# An antibody Fv against a Micromonospora hydrolase, change by change

The binder covered a patch of mixed loops, helix and strand on its target, an alpha/beta fold hydrolase from Micromonospora, of which the sequence here may be a single domain. Charged side chains of both signs lay there among prolines, a leucine and a glycine. All structures were computed models, and all binding outcomes were predictions drawn from them, not measurements.

Target sequence: MRREMAALDDGAVVAGHSVGGTILINTLAERSPERKLTAIVLIAAPFVGAGGWAGDEFTLPHDLGARLPHGVPVHVFHGLQDETAPPSHADRYARAIPQARVHRLPGRDHQLGNDLSEVAAAIGPDGPVS

Starting Fv: VH: DVQLQESGPSLVKPSQTLSLTCSVTGDSSSIYLVSWIRKFPGNRLEYMGYVRKDGKAKYNPSLKSRISITRDTSKNQYYLDLNSVTTEDTATYYCANAAFDYWGQGTLVTVSA VL: DIVLTQSPATLSVTPGNSVSLSCRASQSVESYLHWYQQKSHESPRLLIKYANELESGIPSRFSGSGSGTDFTLSINSVETEDFGMYFCQQIEKFPYTFGGGTKLEIK

In silico complex, binder last:
């Protein structure tokens, strides 16, 4: 997972795996980034808040999408056989970030089988522009 | 496209092991796991378990002491073994992919003395 | 295990009329519910995935709705080829249980 994530770290694309994704999205909701982002990518990220995990330091708000940088695509990727962060957490992100595109990956685990091809396709030169 | 097909014996005696094979042809690279499902007389479907292409399996707790699901990636084959069968294991057995959009044709296995 | 209750058990309909089939879960499955058609001597055929997404190749007269615990499969203007069994399946929590089915038959 880490090597595949490093291959996706463009300075304009921000991506987080698991709890790193949850921390990333919370940070972006609290503070505007210093540079314009091309996309925000959450990979197998647990939802800390209502309907998800209990949080000690923060709770993601129900209107999370309204707090993110305007006009920046958000992609949520989640494996349907994830035993660490249940797939229902992807539905919580879909509710909290109405603009997010949620990609459900049947047969994939918390690491997506270390295969980020769908992630790369979504944010590549011919990926979604809307 | 991918195709799945079940094969194995149609008649098994009580107390024996039921052994079935799911053969995958076509674009097997799209198979991330294979599930086994059975349909009893009377139209009741039971999800039995799965095996991922990395070999990790998960079994319905109702079967966990009797069931083994394995695979051979070099042959694109997935295997179901159900031990100590009884007449209550008489069913049509199916294999399916992770997304449940591809199913085998099903194979009827009768458990009878 | 999550129990899925389908109703009615049997639904008789004249071709051309519209019908709705119900699936109720014993606890929330969010959107993680699939619908299948199974005709005699055939394998299950995926119709609707994730509660409301029409599977590729399925006629648009089929649609799904609902979330959480209450789900509906709708068939607009039933055709003779639609008769058979219909099952729901939840894929939220292992084991991925099925409903008991609804038989759609010609009136």
């Amino acid at each position: 997972m880490r090597r595949e994530m490093a291959a996706l770290d463009d300075g304009a694309v921000v991506a987080g795996h698991s709890v790193g994704g949850t921390i990333l999205i919370n940070t972006l909701a609290e503070r505007s980034p210093e540079r314009k982002l091309t996309a925000i990518v959450l990979i197998a990220a647990p939802f800390v808040g209502a309907g998800g995990w209990a949080g000690d330091e923060f709770t993601l708000p129900h209107d999370l999408g309204a707090r993110l940088p305007h006009g920046v695509p958000v992609h949520v990727f989640h494996g349907l056989q994830d035993e660490t962060a249940p797939p229902s957490h992807a539905d919580r992100y879909a509710r909290a970030i109405p603009q997010a595109r949620v990609h459900r990956l049947p047969g994939r685990d918390h690491q997506l089988g270390n295969d980020l091809s769908e992630v790369a396709a979504a944010i590549g030169p011919d990926g979604p522009v809307s | 496209d991918v195709q799945l097909q079940e094969s194995g014996p149609s008649l098994v005696k009580p107390s024996q092991t039921l052994s079935l094979t799911c053969s995958v042809t076509g674009d097997s690279s799209s198979i991330y796991l294979v599930s086994w499902i059975r349909k009893f007389p009377g139209n009741r479907l039971e999800y039995m378990g799965y095996v991922r292409k990395d070999g990790k399996a998960k079994y319905n707790p109702s079967l966990k002491s009797r069931i083994s699901i394995t695979r051979d990636t070099s042959k694109n084959q997935y295997y179901l073994d159900l031990n100590s069968v009884t007449t209550e294991d008489t069913a049509t057995y199916y294999c399916a992919n992770a997304a449940f959009d591809y199913w085998g044709q099903g194979t009827l296995v009768t458990v009878s003395a | 295990d999550i129990v899925l209750t389908q109703s009615p058990a049997t639904l008789s309909v004249t071709p051309g009329n519209s019908v709705s089939l119900s699936c109720r879960a014993s606890q929330s499955v969010e959107s993680y519910l699939h619908w299948y058609q199974q005709k005699s001597h055939e394998s299950p055929r995926l119709l609707i995935k994730y509660a409301n997404e029409l599977e590729s190749g399925i006629p648009s007269r089929f649609s799904g709705s609902g979330s959480g615990t209450d789900f509906t499969l709708s068939i607009n203007s039933v055709e003779t080829e639609d008769f058979g069994m219909y099952f729901c399946q939840q894929i939220e929590k292992f084991p991925y249980t099925f409903g008991g089915g609804t038989k759609l038959e010609i009136k």

Binder residues are marked HC (heavy chain) or LC (light chain) and numbered sequentially along each chain, not by an antibody scheme. On the target, one loop supplied L80, Q81 and E83, and a helix supplied P87, S88, D91, R92 and R95. The strand residue R104 led into another loop at P106, G107 and R108, followed by D109. Each step was compared with the parent, meaning the best design up to that point.

## Step 1: LC I91Y

LC I91Y left the modelled interface essentially unchanged. The isoleucine in CDR-L3 had only grazed target L80, whereas tyrosine packed against it and hydrogen-bonded to target Q81. Elsewhere, however, HC K56 lost its salt bridge to target E83, and LC S31 lost its backbone hydrogen bond to target D91. Gains and losses may have cancelled, and the parent was kept.

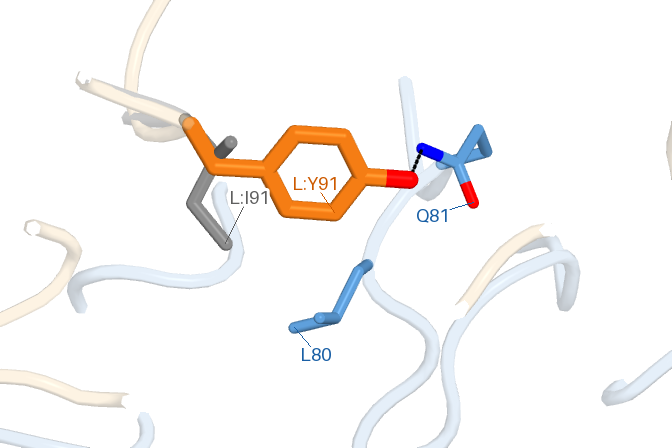
LC I91Y beside target L80 and Q81, with the old side chain in gray, the new one in orange and target residues in blue. Here and below, any dashes link polar atoms that lie close in one sampled model; the text counts only contacts that most of the models share.

## Step 2: LC Y96F

With LC Y96F, the modelled interface deteriorated. This CDR-L3 tyrosine had hydrogen-bonded to target Q81, and phenylalanine keeps the ring while dropping the hydroxyl. The variant could not be placed reliably on the target, so its contacts were unknown, but so small a change pointed to the hydroxyl as a useful partner for the glutamine amide. Tyrosine stayed.

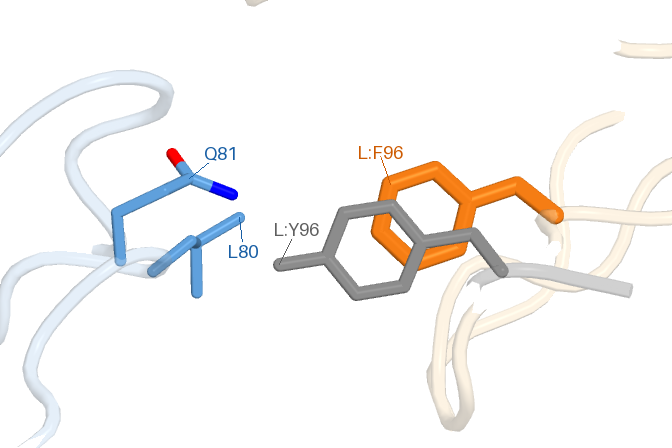
LC Y96F near target L80 and Q81.

## Step 3: LC Y32S

LC Y32S made the modelled interface deteriorate sharply. From CDR-L1, the tyrosine had lain against target L80, P87, D91 and R104, with hydrogen bonds to the P87 backbone and to D91. No trustworthy binding arrangement emerged for serine. A side chain so short and polar probably offered too little surface to pack against this part of the helix, and the change was dropped.

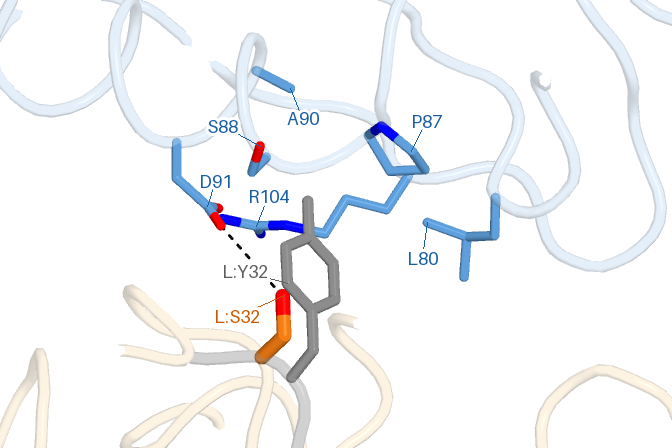
LC Y32S among target L80, P87, S88, A90, D91 and R104.

## Step 4: HC L33R

A large deterioration of the modelled interface followed HC L33R. The CDR-H1 leucine had rested on target Q81 and G107, spanning the two loops. The arginine variant's position on the target was uncertain, but a long, charged side chain was plausibly hard to accommodate where a compact hydrophobic one had fitted. Leucine was retained.

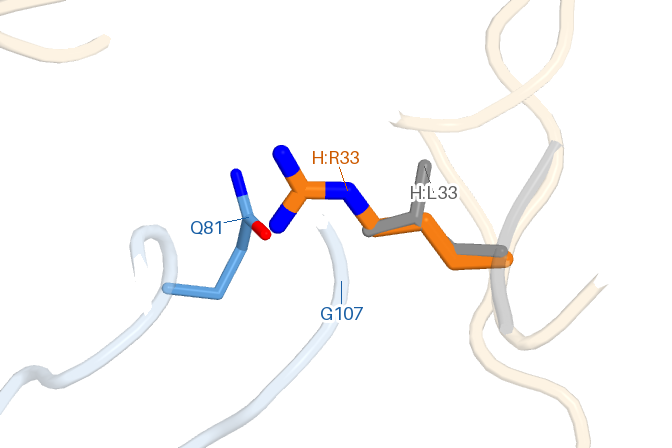
HC L33R, laid onto the earlier design's pose, with target Q81 and G107.

## Step 5: HC R52H

HC R52H improved the modelled interface. Arginine in CDR-H2 had packed against target D109 and formed a salt bridge with it. Histidine gave up both and hydrogen-bonded to the backbone of target G107 instead.

A salt bridge at a protein surface can be worth less than it looks, since water competes for both charges and a flexible side chain must be held still. The shorter, stiffer histidine may have gripped the loop at lower cost. This design became the parent.

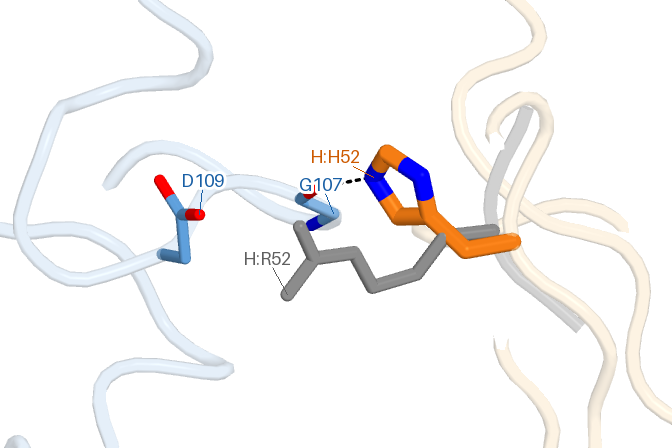
HC R52H with target G107 and D109.

## Step 6: LC S31A

The modelled interface deteriorated with LC S31A. This CDR-L1 serine had hydrogen-bonded to target D91 and R104, and its backbone had also bonded to D91. Alanine merely brushed those residues. An unfavorable approach of LC E30 to the like-charged target D91 disappeared too, evidently without making up the loss. A hydroxyl can both donate and accept hydrogen bonds, which probably suited a spot between an acid and a base. Serine was kept.

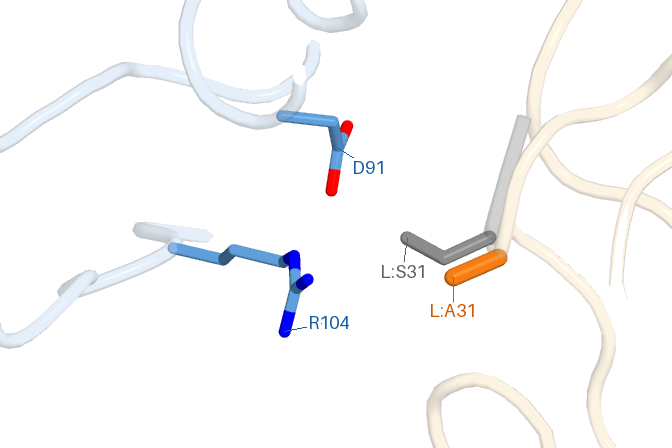
LC S31A with target D91 and R104.

## Step 7: HC K58R

After HC K58R, the modelled interface held steady. The CDR-H2 lysine had formed a salt bridge with target E83, while arginine made only marginal contact there. The positive charge remained, so a general attraction to the glutamate may have sufficed without a close ion pair. With nothing gained, the parent stood.

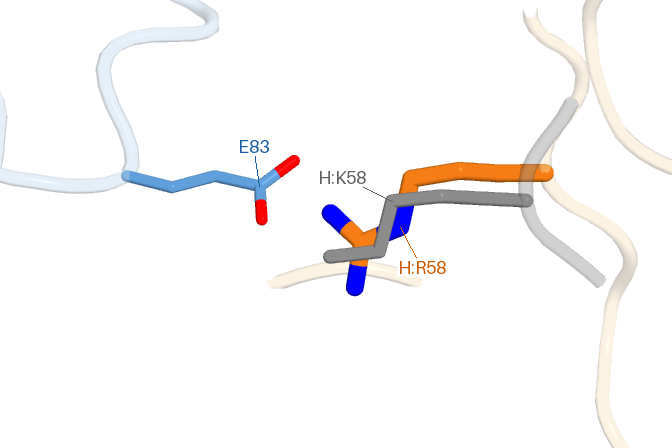
HC K58R near target E83.

## Step 8: HC K58I

HC K58I caused the modelled interface to deteriorate severely. Isoleucine could not replace the lysine's salt bridge to target E83, and the variant had no dependable placement on the target. Set beside the tolerated arginine, this suggested a need for positive charge, although isoleucine's short, branched shape might also have fitted poorly. The change was discarded.

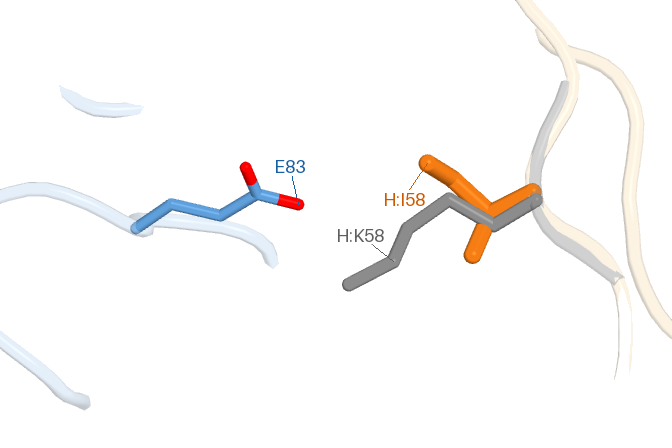
HC K58I, laid onto the earlier design's pose, near target E83.

## Step 9: HC K58E

Under HC K58E, the modelled interface also deteriorated steeply, and lysine stayed. The binding geometry was again unresolved, but in the parent's arrangement the glutamate would have faced target E83, turning attraction into repulsion. The simplest reading of the lysine, arginine, isoleucine and glutamate variants together was that this position needed a long, positively charged side chain.

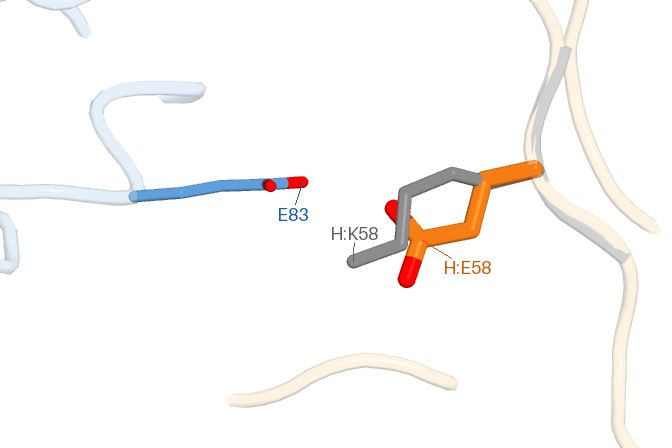
HC K58E, laid onto the earlier design's pose, near target E83.

## Step 10: LC E92M

LC E92M brought a major deterioration of the modelled interface. In the parent, this CDR-L3 glutamate made only glancing contact with target P87 and S88, and the methionine variant yielded no reliable complex. Such light contacts did not explain so large an effect. The charge or polarity may have mattered in ways they did not reveal, and glutamate was retained.

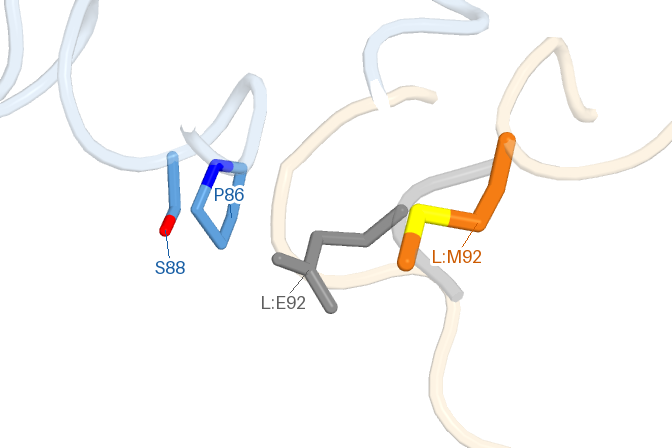
LC E92M near target P86 and S88.

## Step 11: HC A99W

The modelled interface deteriorated drastically on making HC A99W. The alanine in CDR-H3 had sat directly against target P106, and no convincing fit was found with tryptophan. Aromatic rings often stack well on proline, but they need room, and a site where a methyl group already reached the target probably had none for an indole. Alanine stayed.

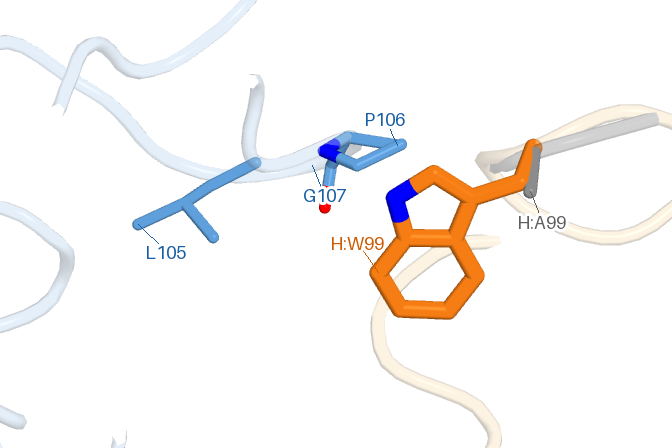
HC A99W, laid onto the earlier design's pose, with target L105, P106 and G107.

## Step 12: LC E30M

With LC E30M, the modelled interface deteriorated. The CDR-L1 glutamate had packed against target S88 and D91, sitting close to the negative charge of D91 but forming a salt bridge with target R92. Methionine preserved the packing and removed the repulsion, at the cost of the salt bridge.

The neighboring LC S31 also lost its hydrogen bonds to target D91 and R104, including the one from its backbone. The glutamate may therefore have helped hold CDR-L1 in register with the helix, and it was kept.

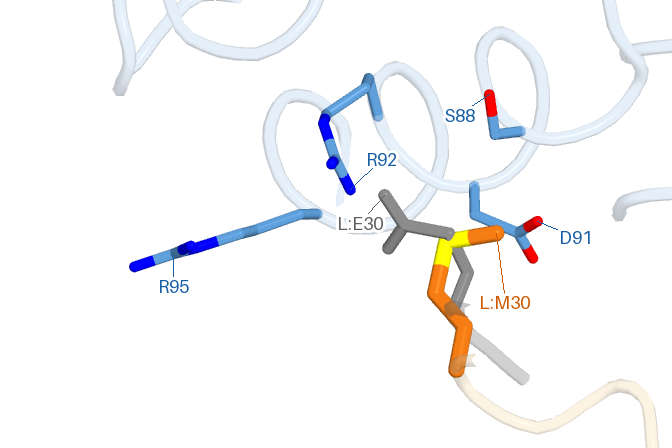
LC E30M with target S88, D91, R92 and R95.

## Step 13: HC Y32L

An improvement in the modelled interface came with HC Y32L. The CDR-H1 tyrosine had packed against target G107 and R108 and hydrogen-bonded to R108. Leucine kept the packing without the hydrogen bond. Since it added no contact, the gain was not directly explained, though a smaller aliphatic side chain may have settled more easily against the loop. The change was carried forward in the new parent.

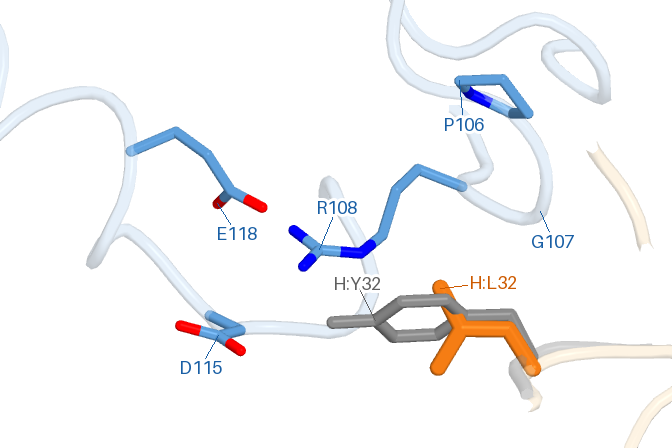
HC Y32L with target P106, G107, R108, D115 and E118.

## Step 14: HC K58R

Repeated on the parent that now carried HC Y32L, HC K58R again made no appreciable difference to the modelled interface. This time arginine packed against target E83, though still without the lysine's salt bridge. That supported the inference that charge near E83 mattered more than exact geometry. Lysine remained.

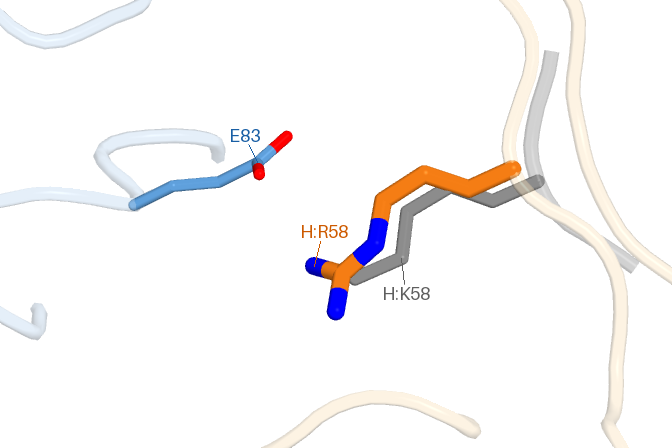
HC K58R beside target E83.

## Step 15: LC Y32L

The modelled interface improved with LC Y32L. In this parent, the tyrosine had packed against target L80, P87, D91 and R104 and hydrogen-bonded to D91, R104 and the P87 backbone. Leucine made a smaller footprint, on target P87 and S88, while LC E92 gained a hydrogen bond to S88.

Serine at this position had been very damaging in step 3, yet leucine also lacked the ring and could make no side-chain hydrogen bonds. The likely requirement was therefore nonpolar bulk against P87, with leucine perhaps letting the nearby LC E92 settle onto the helix. This design became the parent.

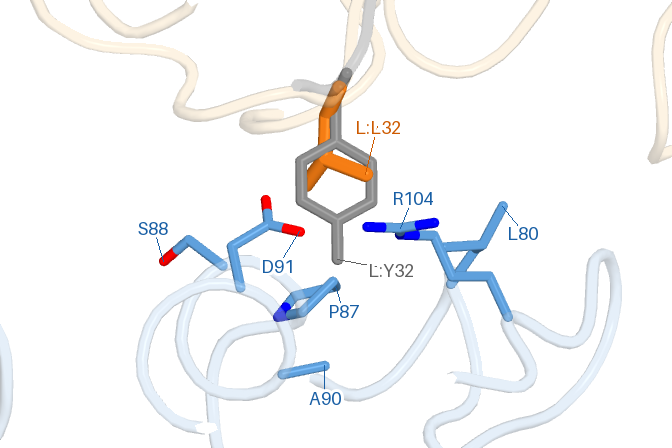
LC Y32L among target L80, P87, S88, A90, D91 and R104.

## Step 16: LC Y50W

LC Y50W led the modelled interface to deteriorate. The CDR-L2 tyrosine had packed against both target L80 and R104, whereas tryptophan kept only R104. The larger ring system apparently could not lie against both, and so gave up a hydrophobic contact. The parent was kept.

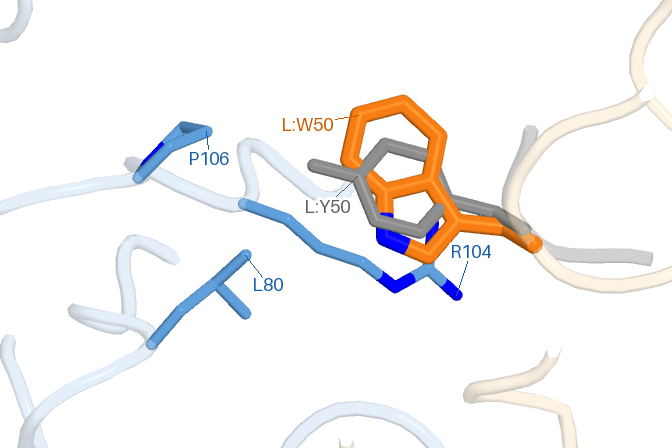
LC Y50W with target L80, R104 and P106.

## The resulting design

The best design was the one from step 15, combining HC R52H, HC Y32L and LC Y32L. Its modelled interface was greatly improved over the start, and its arrangement on the target was predicted with confidence.

Final Fv: VH: DVQLQESGPSLVKPSQTLSLTCSVTGDSSSILLVSWIRKFPGNRLEYMGYVHKDGKAKYNPSLKSRISITRDTSKNQYYLDLNSVTTEDTATYYCANAAFDYWGQGTLVTVSA VL: DIVLTQSPATLSVTPGNSVSLSCRASQSVESLLHWYQQKSHESPRLLIKYANELESGIPSRFSGSGSGTDFTLSINSVETEDFGMYFCQQIEKFPYTFGGGTKLEIK

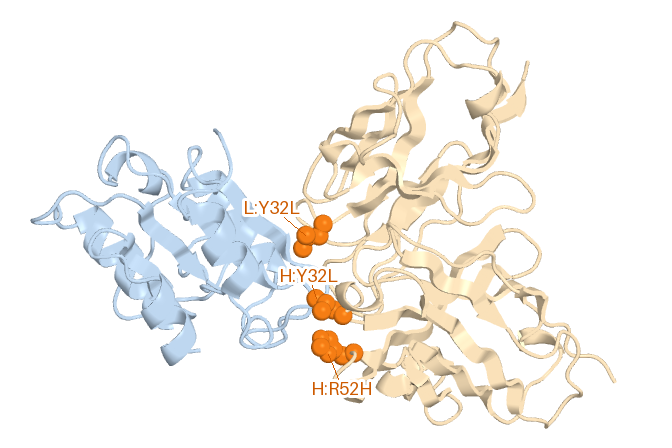
The whole final complex, with the target in pale blue, the binder in pale orange and the side chains that differ from the start as orange spheres.

## What this target wants from a binder

Along the target's P106 to R108 loop, the predictions favored modestly sized side chains: alanine at HC 99 against P106, leucines at HC 32 and HC 33 against G107, and histidine at HC 52 bonding to the backbone. At the other loop, they favored a positive charge at HC 58 facing target E83, a tyrosine hydroxyl at LC 96 for Q81, and tyrosine at LC 50 spanning L80 and R104.

On the target helix, the preferred residues were leucine at LC 32 against P87, glutamate at LC 92 by S88, serine at LC 31 between D91 and the strand's R104, and glutamate at LC 30 toward R92 and R95. The final model also retained salt bridges from HC K56 to target E83 and from LC E53 to target R104, along with packing by HC Y50 and HC A98, but those positions were never varied.

The predictions argued against tryptophan at HC 99 or LC 50, arginine at HC 33, serine at LC 32, and loss of the positive charge at HC 58. They also disfavored nonpolar replacements at LC 30, 31, 92 and 96. Each accepted change gave up a salt bridge or hydrogen bond, so on this surface a polar contact seemed worth keeping only where the side chain making it also suited its site.